The target is a DNA-binding response regulator from Acetobacteraceae.

Target sequence: MTSGRHILLVEDESAIADLICTALEASDLRVTACAGVQPALETVELGPIALAIVDLSLPDGPPDRLIARLKAGGVPLIAISGDPAGLAALAPIPTLEKPFRIRALMDLVHTTLDGAAG

Starting nanobody, numbered sequentially rather than by an antibody scheme: EVQLVESGGGLVQPGGSLRLSCAASGWNIIVSDNSWVRQAPGKGLEWIGRIDFRGITDYNPSLKSLVTISRDNSKNTLYLQMNSLRAEDTATYYCAKEEYVVPPGTPGPGGMIYWGQGTTVTVSS

Backbone model:
Amino acid sequence: MTSGRHILLVEDESAIADLICTALEASDLRVTACAGVQPALETVELGPIALAIVDLSLPDGPPDRLIARLKAGGVPLIAISGDPAGLAALAPIPTLEKPFRIRALMDLVHTTLDGAAG
Amino acid sequence: EVQLVESGGGLVQPGGSLRLSCAASGWNIIVSDNSWVRQAPGKGLEWIGRIDFRGITDYNPSLKSLVTISRDNSKNTLYLQMNSLRAEDTATYYCAKEEYVVPPGTPGPGGMIYWGQGTTVTVSS
């Protein structure tokens, strides 16, 4: 499938980004990986994003502005973090606490994409 | 439900070659650690090698010259090519799959290891 669905991944750790990108591409999703808030904001402005996966721990600061922009654009979100308190503050955004199985993320991605169609 | 089904075993003459397959369903093999293991009659398990999500392989040094692990992502299938087979390579061959955890290498919620039922290779005149 030459999928038109574009996933934004915001994750600064290359080992994590590589694994998640591999999983998404194996599901025929197109992915752009950004290591920080500013390049993610630029990517959002270039074209439609079907879903954003955002790590809350980024080198250029908390992703509050990015999350607000994605919400304003109606872009579905999944947040990931090693800090359960940070994730709890984002309810009802779907979240995953590190460490997690890659399969749990992929299940959540597919569920979120299916729900966004409605 | 993850299922792993090995195939391609059978009788082969010494010096021969054989390619085993491990077809996976219920999950994509590219995002897991995929391994081949064998057990000769009356012996313990012997690790053959693995292929990771990047396609990088790592082999048991004693078997490295005789085996090649590969995969076909479009068929969700793992392969083991064996060459120059000897009687001592007679064994049941298993594939195994371990899910990745994010971050990789971190203790976590317990990645699952899945095993196939095995395929038997007999090397005999």
């Amino acid at each position: 499938m030459t999928s038109g669905r574009h996933i934004l991944l915001v994750e600064d750790e290359s080992a994590i980004a590589d694994l998640i990108c591999t999983a998404l591409e194996a599901s025929d999703l197109r992915v752009t990986a950004c290591a920080g808030v500013q390049p993610a904001l630029e990517t959002v402005e270039l074209g439609p994003i079907a879903l954003a996966i955002v790590d809350l721990s980024l080198p250029d600061g908390p992703p509050d502005r990015l999350i607000a922009r994605l919400k304003a654009g109606g872009v579905p979100l999944i947040a990931i973090s090693g800090d359960p308190a940070g994730l709890a503050a984002l309810a009802p955004i779907p979240t995953l606490e590190k460490p997690f199985r890659i399969r749990a993320l992929m299940d959540l991605v597919h569920t979120t994409l299916d729900g966004a169609a409605g | 439900e993850v299922q792993l089904v090995e195939s391609g075993g059978g009788l082969v003459q010494p010096g021969g070659s054989l390619r085993l397959s491990c077809a996976a369903s219920g999950w994509n093999i590219i995002v897991s650690d995929n391994s081949w293991v064998r057990q000769a009659p009356g012996k313990g398990l012997e690790w053959i090698g693995r292929i990771d999500f990047r396609g990088i392989t790592d082999y048991n040094p004693s078997l490295k010259s005789l085996v090649t692990i590969s995969r076909d992502n479009s068929k969700n299938t793992l392969y083991l090519q064996m060459n120059s087979l000897r009687a001592e390579d007679t064994a049941t061959y298993y594939c195994a799959k371990e899910e990745y955890v994010v971050p990789p290498g971190t203790p976590g919620p317990g990645g699952m290891i899945y095993w196939g039922q095995g395929t038997t290779v007999t090397v005999s005149s």

All structures and binding effects here were computed, not measured, and could be mistaken.

## Trial 1: Trp27Gln

Trp27Gln was examined in CDR1, and predicted binding was essentially unaffected. The tryptophan had rested against target Arg103, which the glutamine only grazed, so that contact probably contributed little. The starting design remained the parent, the best design so far and the basis for the next trial.

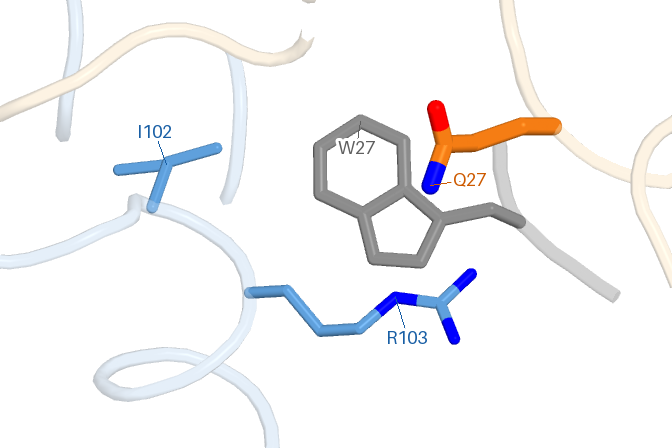
Trp27Gln is shown with the old side chain in gray, the new one in orange, and target Ile102 and Arg103 in blue. Throughout, dashed lines are the polar contacts of just the one model drawn; the discussion ignores those that don't recur across predictions.

## Trial 2: Val102Met

The binder with Val102Met was expected to bind far less avidly than the parent. This CDR3 valine sat against target Ile16, Phe100 and Ile102, and its backbone hydrogen-bonded to that of Phe100. The variant could not be placed reliably on the target, perhaps because methionine was too long for the site, and it was dropped.

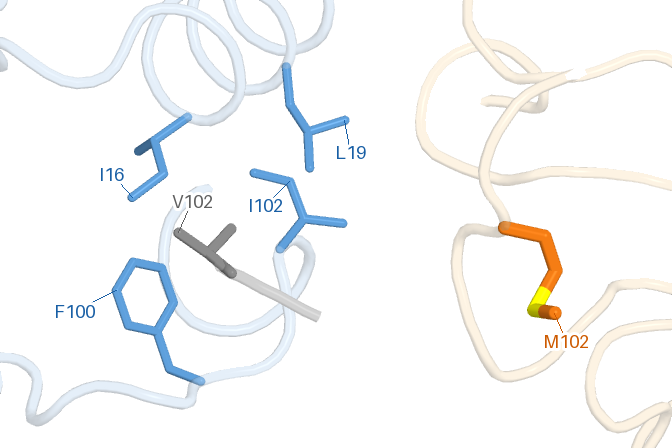
Val102Met is overlaid on the parent's pose beside target Ile16, Leu19, Phe100 and Ile102.

## Trial 3: Val101Ile

The model suggested that Val101Ile left affinity far lower than before. Binder Val101 had leaned on target Pro99, whereas the isoleucine variant had no dependable binding mode. One extra methylene may have crowded this stretch of CDR3, though the contacts did not establish that. Valine stayed.

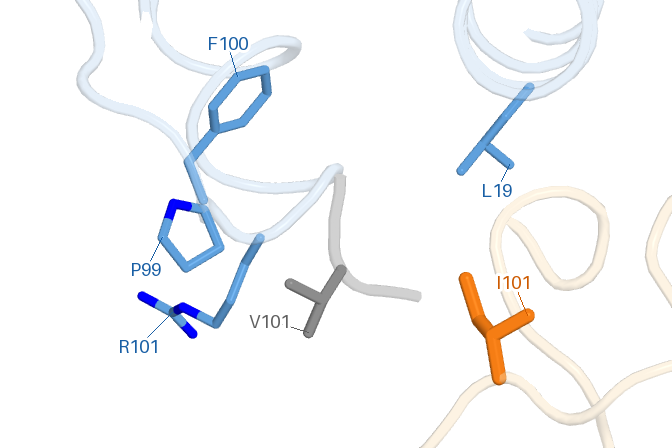
Val101Ile is overlaid on the parent's pose beside target Leu19, Pro99, Phe100 and Arg101.

## Trial 4: Pro103Leu

With Pro103Leu, predicted binding went up, and the variant became the parent. The proline had packed against target Ile16, Lys98 and Pro99, all of which the leucine merely brushed.

Elsewhere in CDR3, binder Pro104 gained contact with target Lys98, and binder Pro107 with target Ala15 and Ile16. Meanwhile, binder Val102 lost target Ile102, and binder Pro109 lost target Pro99. Proline restricts the backbone, so replacing it plausibly let the loop settle into a better overall fit.

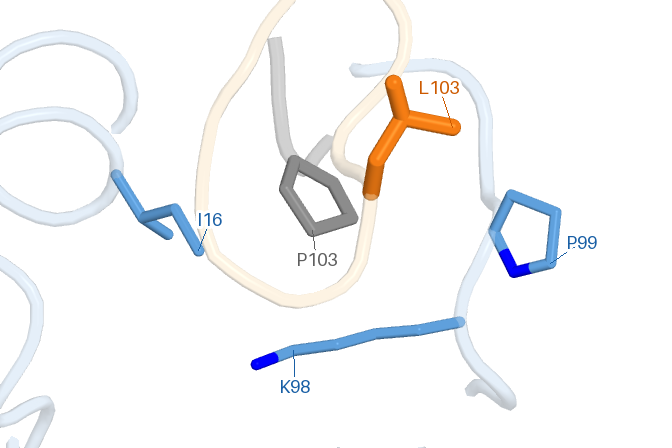
Pro103Leu is shown with target Ile16, Lys98 and Pro99.

## Trial 5: Glu99Asp

When Glu99Asp was examined, modelled binding was about the same, and the parent was kept. The CDR3 glutamate had formed a salt bridge with target Arg103, which the shorter aspartate hardly reached. Keeping a negative charge near target Arg101 and Arg103 may have mattered more than that particular bridge.

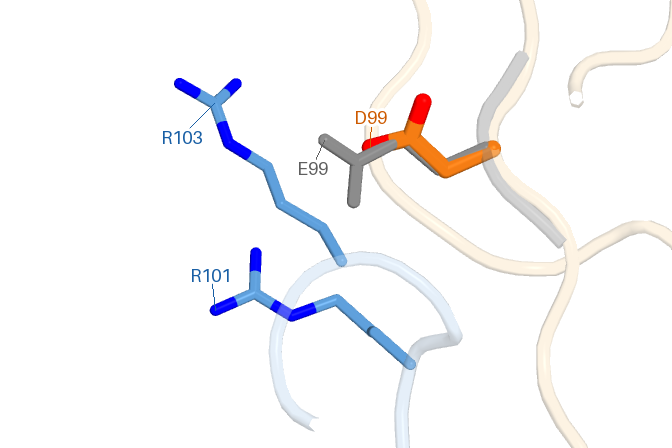
Glu99Asp is shown with target Arg101 and Arg103.

## Trial 6: Glu99Lys

The Glu99Lys binder was predicted to bind much less avidly than the parent and was discarded. An acid paired with target Arg103 became a base, and no convincing complex emerged. Given that aspartate was tolerated, repulsion from the target's arginines was the likely cause.

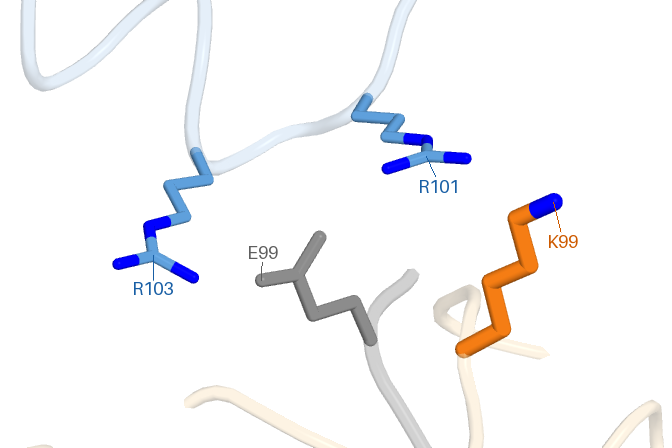
Glu99Lys is overlaid on the parent's pose beside target Arg101 and Arg103.

## Trial 7: Trp27Glu + Val102Tyr

The model put affinity far lower after Trp27Glu + Val102Tyr, and neither was kept. In the parent, Trp27 lay against target Arg103, and Val102 against target Ile16, Lys98 and Phe100. The variant's placement was uncertain. An oversized tyrosine would fit the methionine result, but the two substitutions were not tested separately.

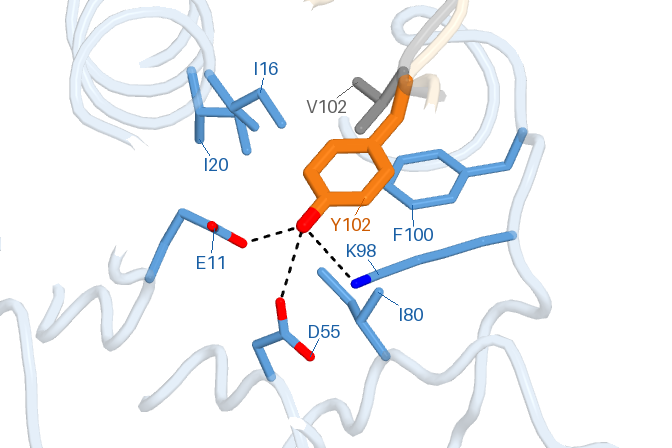
Val102Tyr is shown among target residues including Ile16, Ile20, Lys98 and Phe100.

## Trial 8: Phe53Tyr

With Phe53Tyr, computed binding went down sharply, so phenylalanine stayed. Its ring, in CDR2, covered Asp18, Leu19 and Thr22 on a target helix, while the tyrosine variant yielded no trustworthy arrangement. The added hydroxyl may have lacked room, or been buried without a hydrogen-bond partner.

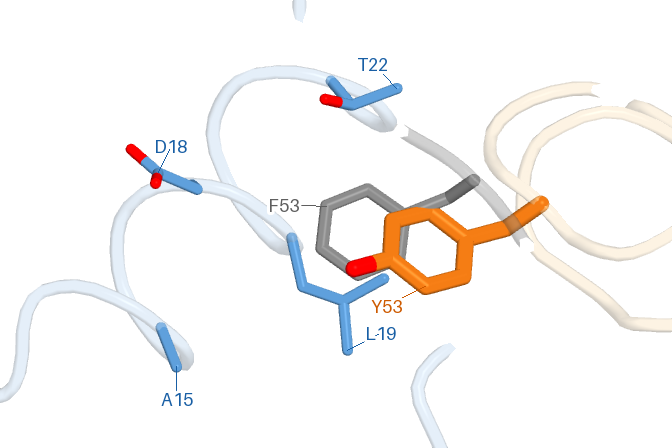
Phe53Tyr is shown with target Ala15, Asp18, Leu19 and Thr22.

## Trial 9: Pro107Ile

Pro107Ile was examined in CDR3, and it enhanced predicted binding, giving a new parent. Both residues contacted target Ala15, Ile16 and Leu19, so no new partner explained the gain. The larger, branched isoleucine may have covered this hydrophobic patch more fully.

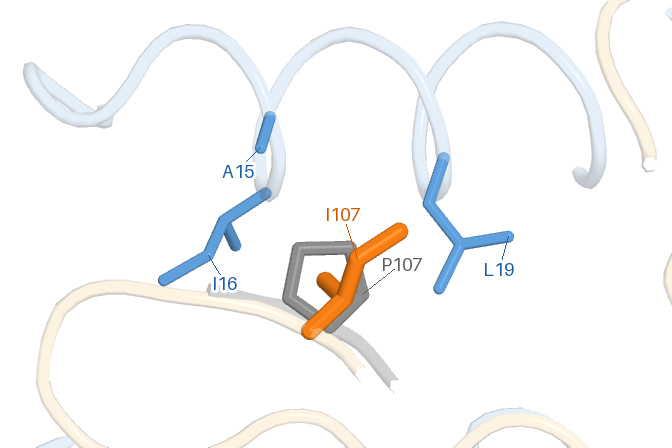
Pro107Ile is shown with target Ala15, Ile16 and Leu19.

## Trial 10: Asp33Leu + Met112Leu

The binder with Asp33Leu + Met112Leu was expected to bind more avidly than the parent, and both substitutions were carried forward. Position 33 in CDR1 had no persistent target contact before or after. In CDR3, Leu112 skimmed target Arg101, where methionine had made no lasting contact. Binder Val31 also gained packing against target Ile102. The benefit may have come indirectly, through loop shape, and could not be assigned to either substitution alone.

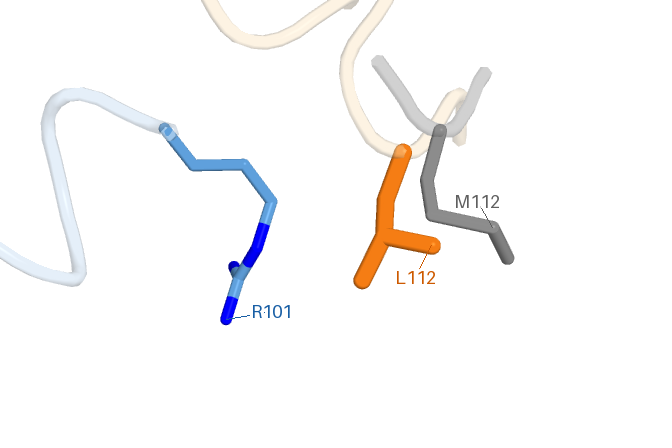
Met112Leu is shown with target Arg101.

## Trial 11: Trp27Phe + Thr106Gly

The model suggested that Trp27Phe + Thr106Gly left affinity about where it was, so the parent stood. Phenylalanine gave up the tryptophan's contact with target Arg103, while binder position 106 lightly touched target Glu13 and Ile16 either way. As with Trp27Gln, the tryptophan appeared dispensable.

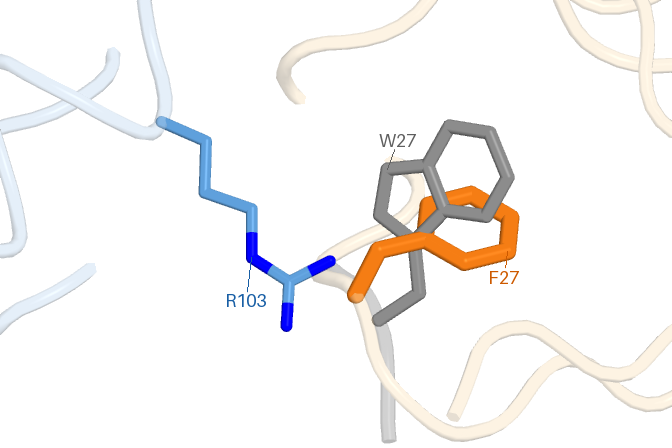
Trp27Phe is shown with target Arg103.

## Trial 12: Phe53Val

With Phe53Val, predicted binding fell steeply, and the variant was set aside. Valine still reached target Thr22 but lost the ring's contacts with Asp18 and Leu19. Together with the tyrosine result, this suggested that the site needed a large side chain with no polar tip.

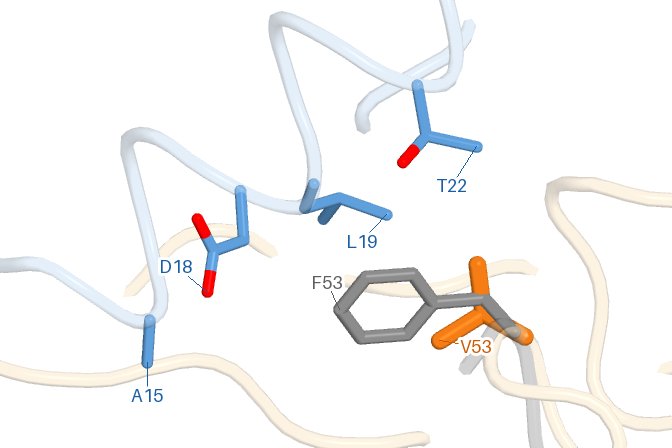
Phe53Val is shown with target Ala15, Asp18, Leu19 and Thr22.

## Trial 13: Arg54Lys

Arg54Lys was examined in CDR2, and computed binding was practically unchanged. Lysine preserved the arginine's salt bridge with target Asp18 and also packed against that residue. Either positive side chain seemed to serve, and the parent kept arginine.

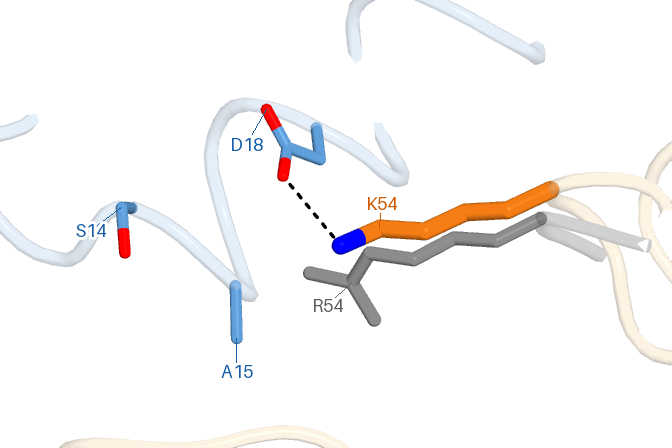
Arg54Lys is shown with target Ser14, Ala15 and Asp18.

## Trial 14: Ile107Pro

The binder with Ile107Pro was predicted to bind less avidly than the parent. The restored proline met the same target residues as isoleucine: Ala15, Ile16 and Leu19. This agreed with trial 9 and suggested that isoleucine's advantage persisted alongside binder Leu33 and Leu112. Isoleucine was retained.

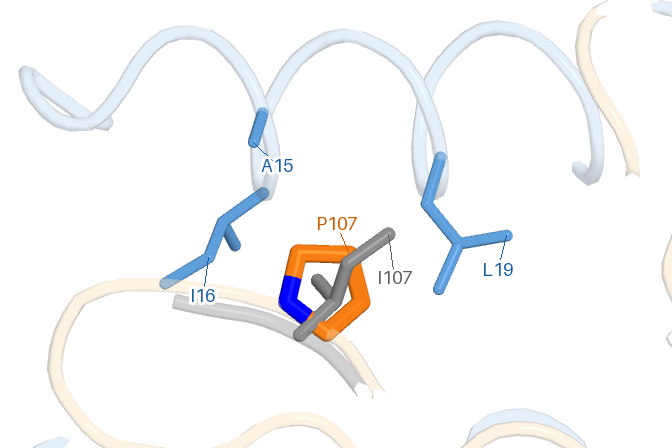
Ile107Pro is shown with target Ala15, Ile16 and Leu19.

## Trial 15: Thr106Gly

According to the model, Thr106Gly alone left affinity roughly as before. Threonine had made glancing contact with target Glu13 and Ile16, and glycine brushed only Ile16. This CDR3 side chain apparently added little, and the parent was unchanged.

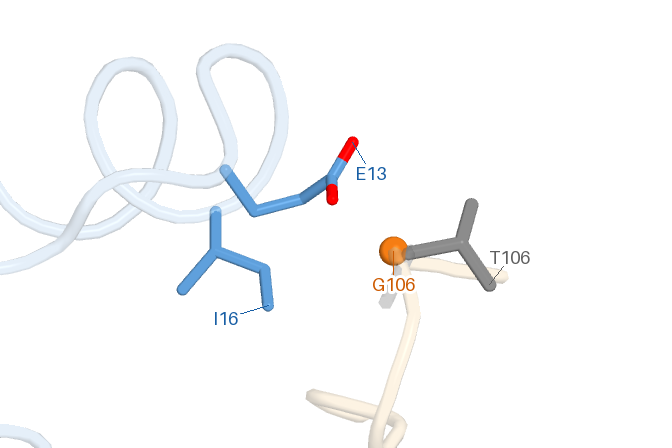
Thr106Gly is shown with target Glu13 and Ile16.

## Trial 16: Val102Ala + Gly105Ser

With Val102Ala + Gly105Ser, modelled binding went far down, and the pair was rejected. Alanine kept the backbone hydrogen bond and packing with target Phe100 but lost Ile16 and Lys98. Binder Gly105 had grazed target Glu13 and Ile16, and serine grazed only Glu13.

Further away, binder Arg54 lost its salt bridge with target Asp18, and binder Val31 traded target Ile102 for Thr22. An underfilled site at binder position 102 was a plausible cause, although the serine could have contributed.

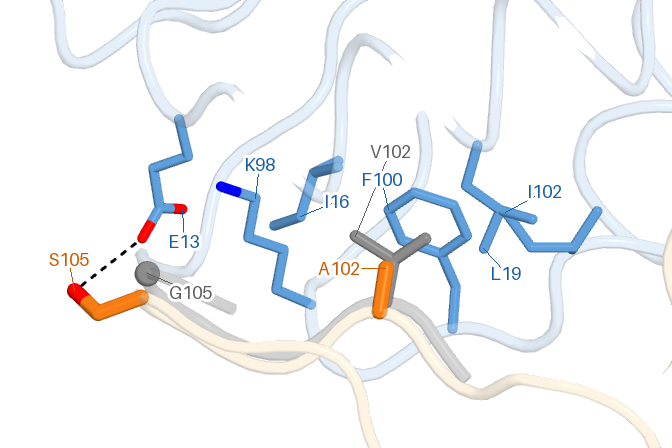
Val102Ala + Gly105Ser is shown with target residues including Glu13, Ile16, Lys98 and Phe100.

## Trial 17: Tyr100Leu

Tyr100Leu was examined in CDR3, and it diminished predicted binding, so tyrosine stayed. Leucine maintained both the packing against target Leu19 and the backbone hydrogen bond with target Ile102. Binder Ile30 even gained contact with target Ala26, and binder Val101 with target Arg101. The contacts therefore did not explain the decline.

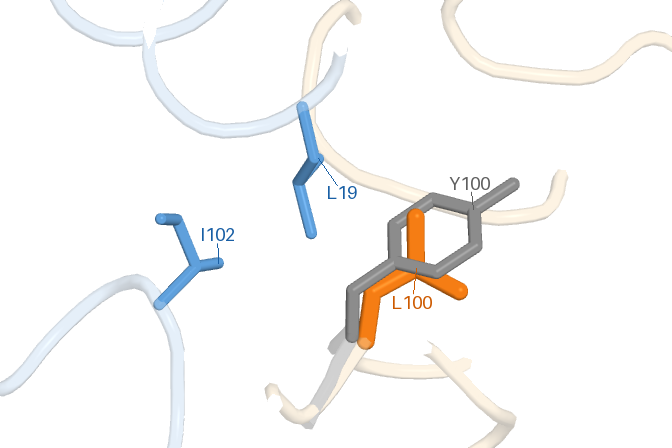
Tyr100Leu is shown with target Leu19 and Ile102.

## The best design and what the target favored

The best design came from trial 10 and carried Asp33Leu + Pro103Leu + Pro107Ile + Met112Leu. Its predicted binding was far better than the starting nanobody's, and its interface was modelled with confidence.

Final sequence: EVQLVESGGGLVQPGGSLRLSCAASGWNIIVSLNSWVRQAPGKGLEWIGRIDFRGITDYNPSLKSLVTISRDNSKNTLYLQMNSLRAEDTATYYCAKEEYVVLPGTIGPGGLIYWGQGTTVTVSS

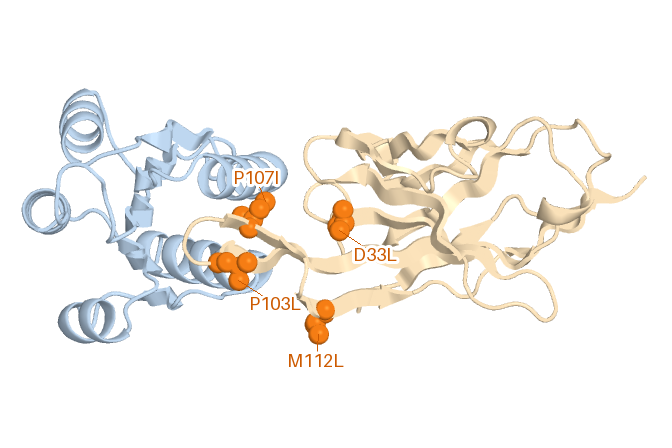
The whole final complex is shown with the target in pale blue, the binder in pale orange, and side chains that differ from the start as orange spheres.

The predictions favored a closely fitted CDR3, with binder Tyr100 and Val102 making backbone hydrogen bonds to target Ile102 and Phe100, respectively. Tyrosine was preferred to leucine at binder position 100, and compact valines at 101 and 102. Further along the loop, they favored leucine over proline at 103, and a hydrophobic isoleucine at 107 against target Ala15, Ile16 and Leu19. Binder Leu33 and Leu112 helped as a pair despite little direct contact.

In CDR2, the predictions favored the nonpolar ring of Phe53 on the target helix, with arginine or lysine at 54 facing target Asp18. They also favored an acid at binder position 99, near target Arg101 and Arg103. Binder positions 27 and 106 had some latitude.

On these predictions, the main things to avoid in the binder were a positive charge at 99, a hydroxyl or a small side chain at 53, extra bulk at 101 or 102, and probably a smaller residue at 102 as well.